The target is a PilZ domain-containing protein from an unclassified Butyrivibrio.

Target sequence: MNITALAQGTELTVSTLIDNMPVNIKTKAISVMDDSLLVGPLKYHGQPIPAATQATAIAKMPSGISINFHLESVIPYENWNDTYYLLKGTEAISDADNQRKAERYVINALSKAVINHVTTTSAIIYDISIRGLSLLLGKSATAKAGDTIRLTFKPAGYTKAFEMNLTVVRNFKIGTYDAVGCKMRGIDSQLMTYILSVKKQKDEIKRAQSLSMVTVHDESAQDESNAVVQ

Starting nanobody, numbered sequentially along the chain: DVQLVESGGGLVQPGGSLRLSCAASGFTFSRADLGWFRQAPGKEREFIGSILSSNGITFYAVSEKGRFTISRDNSKNTLYLQMNSLRPEDTAVYYCAAQIRPSPSSPTGYWGQGTLVTVSS

Here is the predicted structure of the unmutated complex.
Amino acid sequence: MNITALAQGTELTVSTLIDNMPVNIKTKAISVMDDSLLVGPLKYHGQPIPAATQATAIAKMPSGISINFHLESVIPYENWNDTYYLLKGTEAISDADNQRKAERYVINALSKAVINHVTTTSAIIYDISIRGLSLLLGKSATAKAGDTIRLTFKPAGYTKAFEMNLTVVRNFKIGTYDAVGCKMRGIDSQLMTYILSVKKQKDEIKRAQSLSMVTVHDESAQDESNAVVQ
Amino acid sequence: DVQLVESGGGLVQPGGSLRLSCAASGFTFSRADLGWFRQAPGKEREFIGSILSSNGITFYAVSEKGRFTISRDNSKNTLYLQMNSLRPEDTAVYYCAAQIRPSPSSPTGYWGQGTLVTVSS
């Protein structure tokens, strides 16, 4: 799904890095301009954000469903009243992506798992991809195919934890350890940005580049009552 | 040469209506964002509203919402401002403006000469 398929008034949260800090900025779809979606202002500390060549967005559909987009372009569109933005992008996870093997990144991250809304335990995220992850559960906790897991983890250097909703799809072994394979029940733009940053860090470790997009909740969403009519 | 020429100004009674026109030439009108501004005596120029080159989406200053309507006619290269329920404080010189964009983030602005609107008994 292209981002230009979003209807006028669709709520979006755009996630990007500003000065190596992850930010989330709420906006609304205004119109389509050529191959781009025009959206409301994107501000951080009262200032329009710079152009970006990698970002993510979550669109909240009227049905309550969220759609995640990879943004290849975020460009300021200056008008006399304010700075608006043109977004180019496509849905981050599509049916076509399900047919390709997703690369897994070993992270060995400590997490908290709530299994079937009842059992709370610590777990280690062994690896992660855009499709799912592998968990090592403690000996006092078990999960089987079909079980649901609400997983929370906070990567080093982040101010807020990520939360994921998972379905257990299989049991297996990693070396001598018992593990569960989990499928994500959707992926938000913040988590997508984190996974992409892990890939980028592993690919470019010697160049000391900042990883692309990682998000932290931010209250910079704006009421557009002064600028937007119709 | 870019030209923007406002017309339709004049004297009108409070509560009356007036329609301003802005004739444009020297650029591709359908690709420009267009706007209306005004400057009352002794005040700074203030934004009234704008209309985008795409699909005609409009933006208005909050203070003008509901009384003023911006429209464009690309076949006549003309921008319009319909003003209703006029008040003495609407007395000002009214300017049209255009933004022409070689790229989305690089607008070049142009201004008309203005037309005087006087709202008085």

All structures and binding outcomes here are computed predictions, not measurements.

## Mutant 1: position 105

True or false: compared with the starting nanobody, S to G at position 105 changes predicted binding very little.

False; predicted binding deteriorates. In the binder's CDR3 loop, S105 only grazes target I75 and P76, yet the mutant cannot be placed reliably. Glycine may make the loop too flexible. The starting nanobody remains the template, the best design so far and the basis for the next mutant.

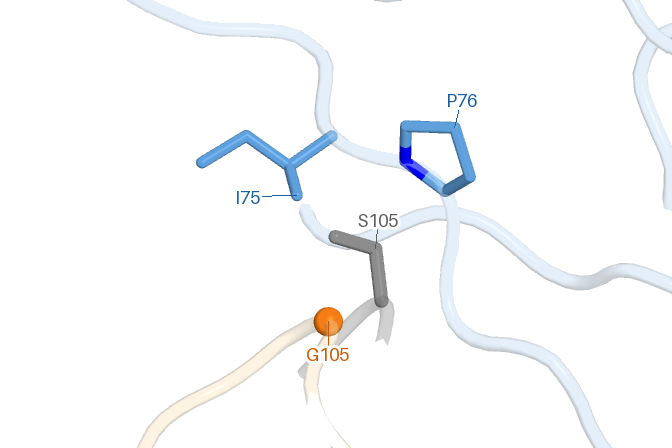
S to G at position 105 near target I75 and P76, with the old side chain gray, the new orange and target residues blue. The close-ups each come from a single predicted structure, whose polar contacts are dashed; the text goes by what most predictions agree on, which may be fewer bonds.

## Mutant 2: position 99

Is predicted binding lost with Q to K at position 99?

No, it's preserved in the model. Both side chains at this CDR3 position rest against target W80, suggesting that either hydrocarbon stem suits the indole ring. With no clear gain, the template keeps Q99.

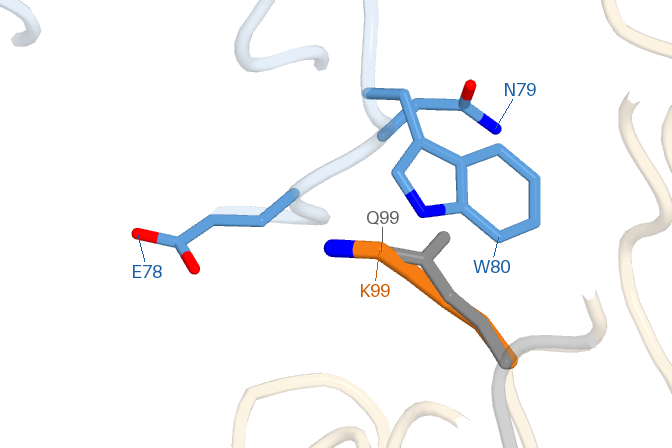
Q to K at position 99, with target E78, N79 and W80.

## Mutant 3: positions 98 and 104

How is the thermodynamic favourability of binding affected by A to L at position 98 plus P to N at position 104?

It is predicted to go down. In the template's CDR3, A98 brushes target W80 and P104 lies against target L86; the mutant's placement is uncertain. Leucine may crowd its surroundings, or asparagine may lack proline's rigidity and nonpolar surface. Neither is kept.

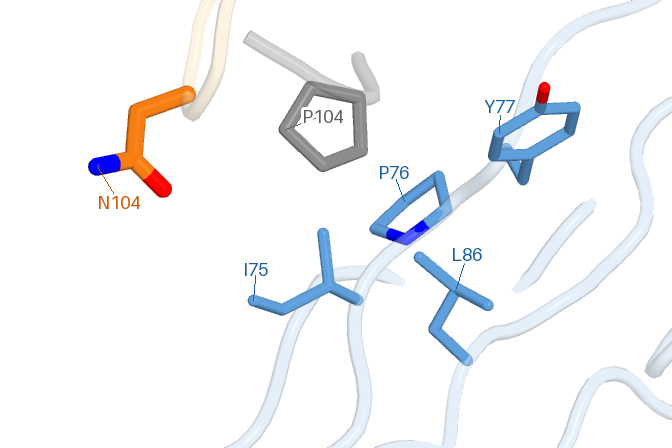
P to N at position 104, laid onto the template's pose, with target I75, P76, Y77 and L86.

## Mutant 4: positions 101, 104 and 105

True or false: combining R to N at position 101, P to F at position 104 and S to L at position 105 changes predicted binding very little.

False; predicted binding deteriorates sharply. Binder R101 leans on target Y77 and hydrogen-bonds to both Y77 and the target's E78 backbone. Asparagine may fall short of these partners, while bulkier residues at 104 and 105 may crowd target I75, P76 and L86. No dependable pose emerges, the effects cannot be separated, and the template stands.

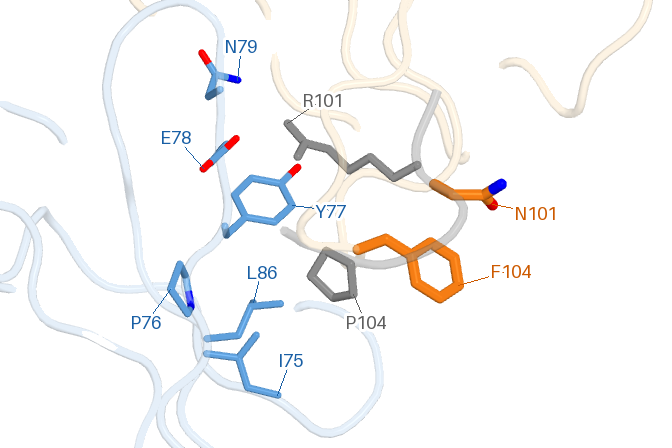
P to F at position 104 and R to N at position 101, with target I75 through N79 and L86.

## Mutant 5: position 101

Is predicted binding lost with R to Y at position 101?

Yes, modelled binding declines steeply, and the nanobody finds no convincing orientation. Tyrosine's large, rigid ring probably cannot reproduce arginine's hydrogen bonds to target Y77 and E78. The template keeps R101.

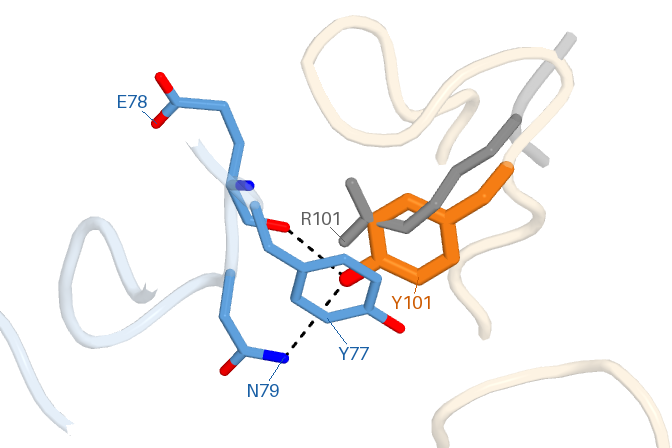
R to Y at position 101, with target Y77, E78 and N79.

## Mutant 6: positions 99 and 104

How is the favourability of binding affected by Q to T at position 99 plus P to I at position 104?

Computed favourability drops greatly. Binder Q99 and P104 contact target W80 and L86 respectively, but their replacements cannot be located confidently. Threonine may be too short, or losing proline may reshape CDR3. Both mutations are discarded.

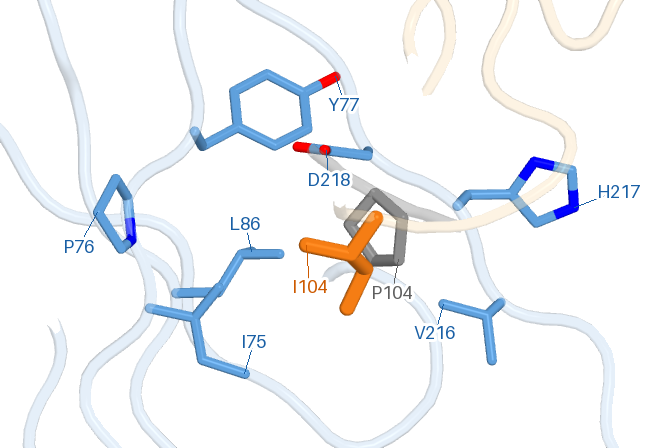
P to I at position 104, with target residues including I75, P76, Y77 and L86.

## Mutant 7: position 33

True or false: compared with the template, D to E at position 33 changes predicted binding very little.

False; predicted binding deteriorates. Binder D33, in CDR1, touches and hydrogen-bonds to target Y77, whereas the mutant has no reliable pose. Glutamate keeps the charge but adds a methylene group, so reach seems to matter. D33 stays.

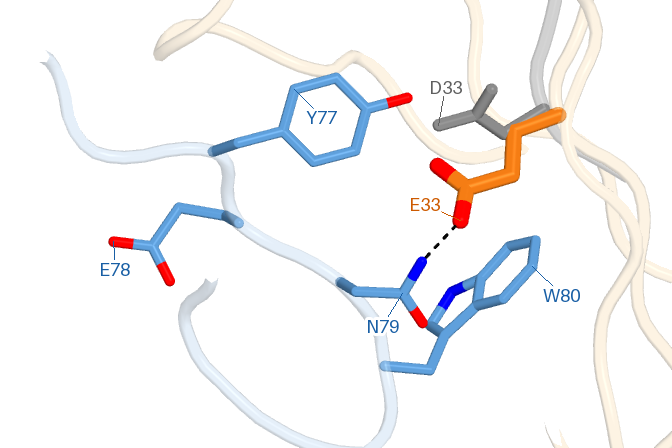
D to E at position 33, with target Y77 through W80.

## Mutant 8: positions 55 and 101

Is predicted binding lost with N to G at position 55 plus R to H at position 101?

No, the model predicts a gain. Histidine, whose ring nitrogens can form hydrogen bonds, preserves arginine's contacts with target Y77 and E78. In CDR2, glycine gives up N55's glancing contact with target S31. Elsewhere, binder S54 gains a hydrogen bond to the target's V32 backbone, while binder P104 meets target I75 and forms a backbone-to-backbone hydrogen bond with target E78. The loops may settle better, though neither mutation can be credited alone. This becomes the template.

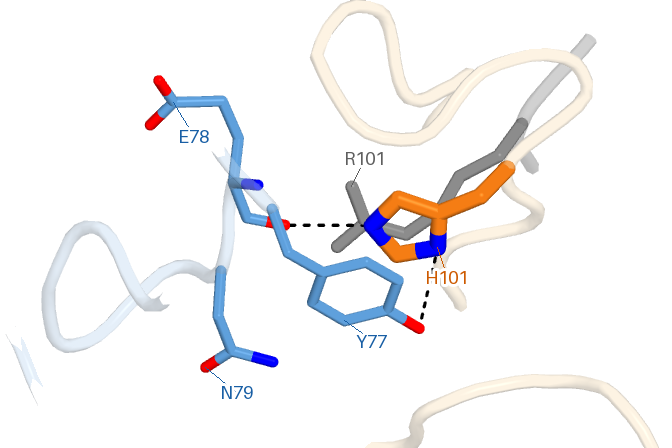
R to H at position 101, with target Y77, E78 and N79.

## Mutant 9: position 109

How is the thermodynamic favourability of binding affected by G to D at position 109?

It is predicted to go up. G109 in CDR3 has no lasting target contact, but aspartate sits against target W80 and hydrogen-bonds to it, plausibly through the indole NH. That apparently outweighs losing binder S54's bond to target V32. D109 joins the template.

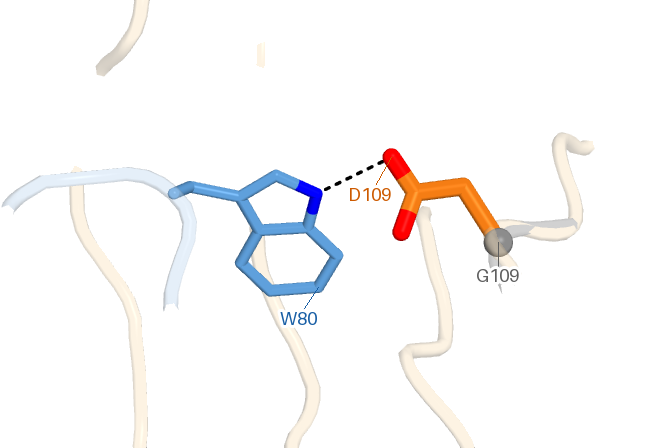
G to D at position 109 beside target W80, with the old binder laid onto the new pose.

## Mutant 10: positions 54, 102 and 107

True or false: combining S to I at position 54, P to R at position 102 and P to Y at position 107 changes predicted binding very little.

False; predicted binding deteriorates greatly. Binder I54 still touches target M33 but cannot make serine's hydrogen bond to target S31. In CDR3, position 102 still lacks a steady partner and 107 still meets target E78. Binder R31 loses its salt bridge to target D34, and binder H101 its hydrogen bond to target Y77, while target N79 switches its bond from binder D33 to S50. Removing two prolines may loosen CDR3. The template is unchanged.

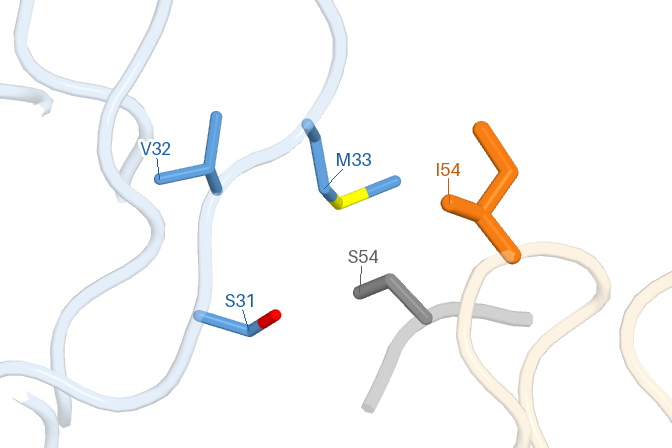
S to I at position 54, with target S31, V32 and M33.

## Mutant 11: position 54

Is predicted binding lost with S to I at position 54 alone?

Yes, modelled binding declines. Again the contact with target M33 survives, the bond to target S31 disappears and target N79 changes partners. A small polar residue seems to fit better, so S54 stays. The previous mutant's larger decline suggests that at least one proline replacement adds harm there.

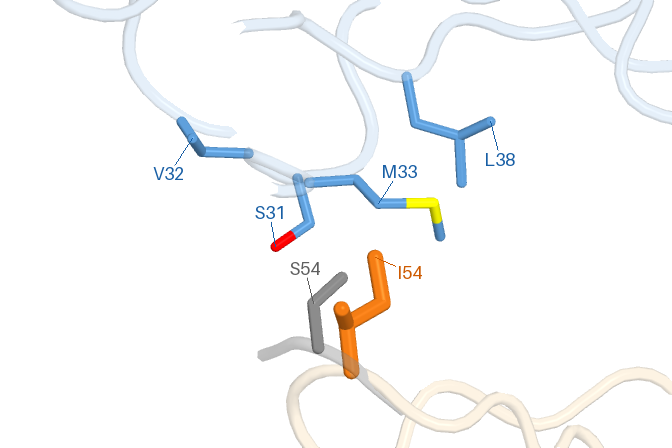
S to I at position 54, with target S31, V32, M33 and L38.

## Mutant 12: positions 31 and 99

How is the favourability of binding affected by R to Y at position 31 plus Q to D at position 99?

Computed favourability falls steeply, leaving no trustworthy pose. Neutral tyrosine in CDR1 cannot replace R31's salt bridge to target D34. Binder Q99 hydrogen-bonds to target N79 and lies along W80; aspartate is shorter and might be repelled by target E78. Either mutation could be responsible, and neither is kept.

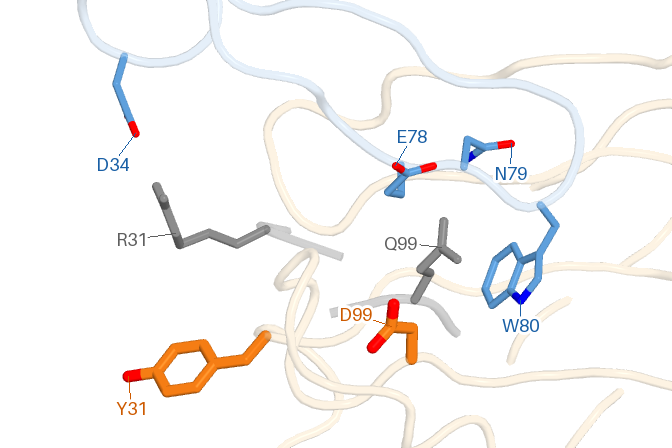
Q to D at position 99 and R to Y at position 31, with target D34, E78, N79 and W80.

## Mutant 13: positions 99, 101 and 107

True or false: combining Q to R at position 99, H to R at position 101 and P to Y at position 107 changes predicted binding very little.

False; predicted binding improves. Binder R99 stays against target W80 and hydrogen-bonds to the target's E78 backbone instead of N79. Binder Y107 adds a hydrogen bond to E78, and R101 retains histidine's contacts. Binder S50 gains a bond to target N79, while binder L52 and I57 meet target Y77 and S31 respectively. The binder gives up R31's salt bridge and the bonds from D33 to target N79 and S54 to target S31. Surrounding acidic E78 with donors plausibly compensates, though no mutation is isolated. All three enter the template.

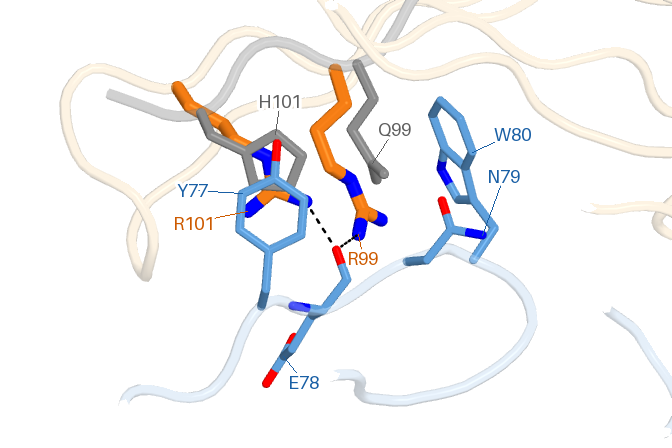
H to R at position 101 and Q to R at position 99, with target Y77 through W80.

## Mutant 14: positions 57 and 101

Is predicted binding lost with I to P at position 57 plus R to H at position 101?

Yes, modelled binding declines sharply. Position 57 in CDR2 shifts from target S31 to I30. Binder H101 touches target Y77 but makes neither of arginine's hydrogen bonds; binder Y107 loses its bond to target E78, and binder L52 leaves Y77. Histidine is tolerated in mutant 8, so proline may distort CDR2, or histidine may suit its new neighbours poorly. The template stands.

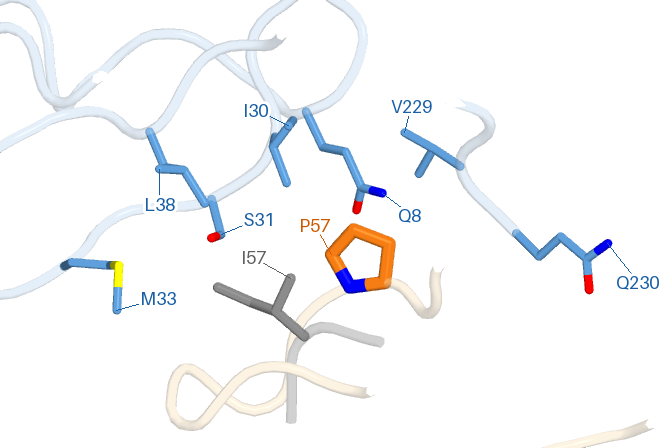
I to P at position 57, with target residues including I30, S31, M33 and L38.

## Mutant 15: position 34

How is the thermodynamic favourability of binding affected by L to F at position 34?

It is predicted to be essentially unaffected. Either CDR1 residue only skims target W80, so the ring apparently adds little. L34 stays.

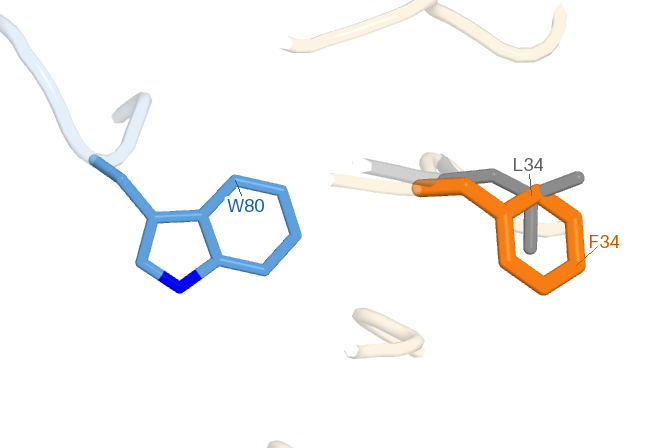
L to F at position 34, with target W80.

## What the target favours

The best design comes from mutant 13 and is predicted to bind far better than the start. It carries N to G at position 55, Q to R at position 99, P to Y at position 107 and G to D at position 109.

Final sequence: DVQLVESGGGLVQPGGSLRLSCAASGFTFSRADLGWFRQAPGKEREFIGSILSSGGITFYAVSEKGRFTISRDNSKNTLYLQMNSLRPEDTAVYYCAARIRPSPSSYTDYWGQGTLVTVSS

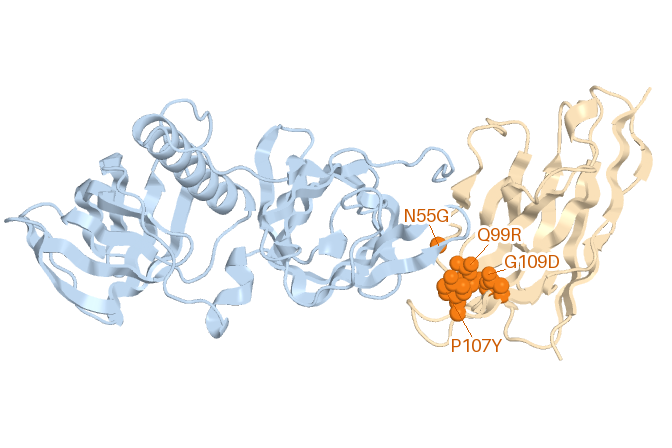
The final complex, with the target pale blue, the binder pale orange and side chains that differ from the start as orange spheres.

The predictions favour a binder that grips target Y77 through W80. Binder F37, F47, S50, A97 and a long side chain at 99 surround W80, with aspartate at 109 supplying a hydrogen bond. Target Y77 and E78 are best served by a short acid at binder position 33 and arginine at 101, together with the donors R99 and Y107. Histidine at 101 works only in some settings.

The predictions also favour keeping serine at 54 and 105, and avoiding tyrosine at 101 and glutamate at 33. More tentatively, because the evidence comes from combined mutations, they argue against short side chains at 99, proline at 57, and replacing the prolines at 102 and 104.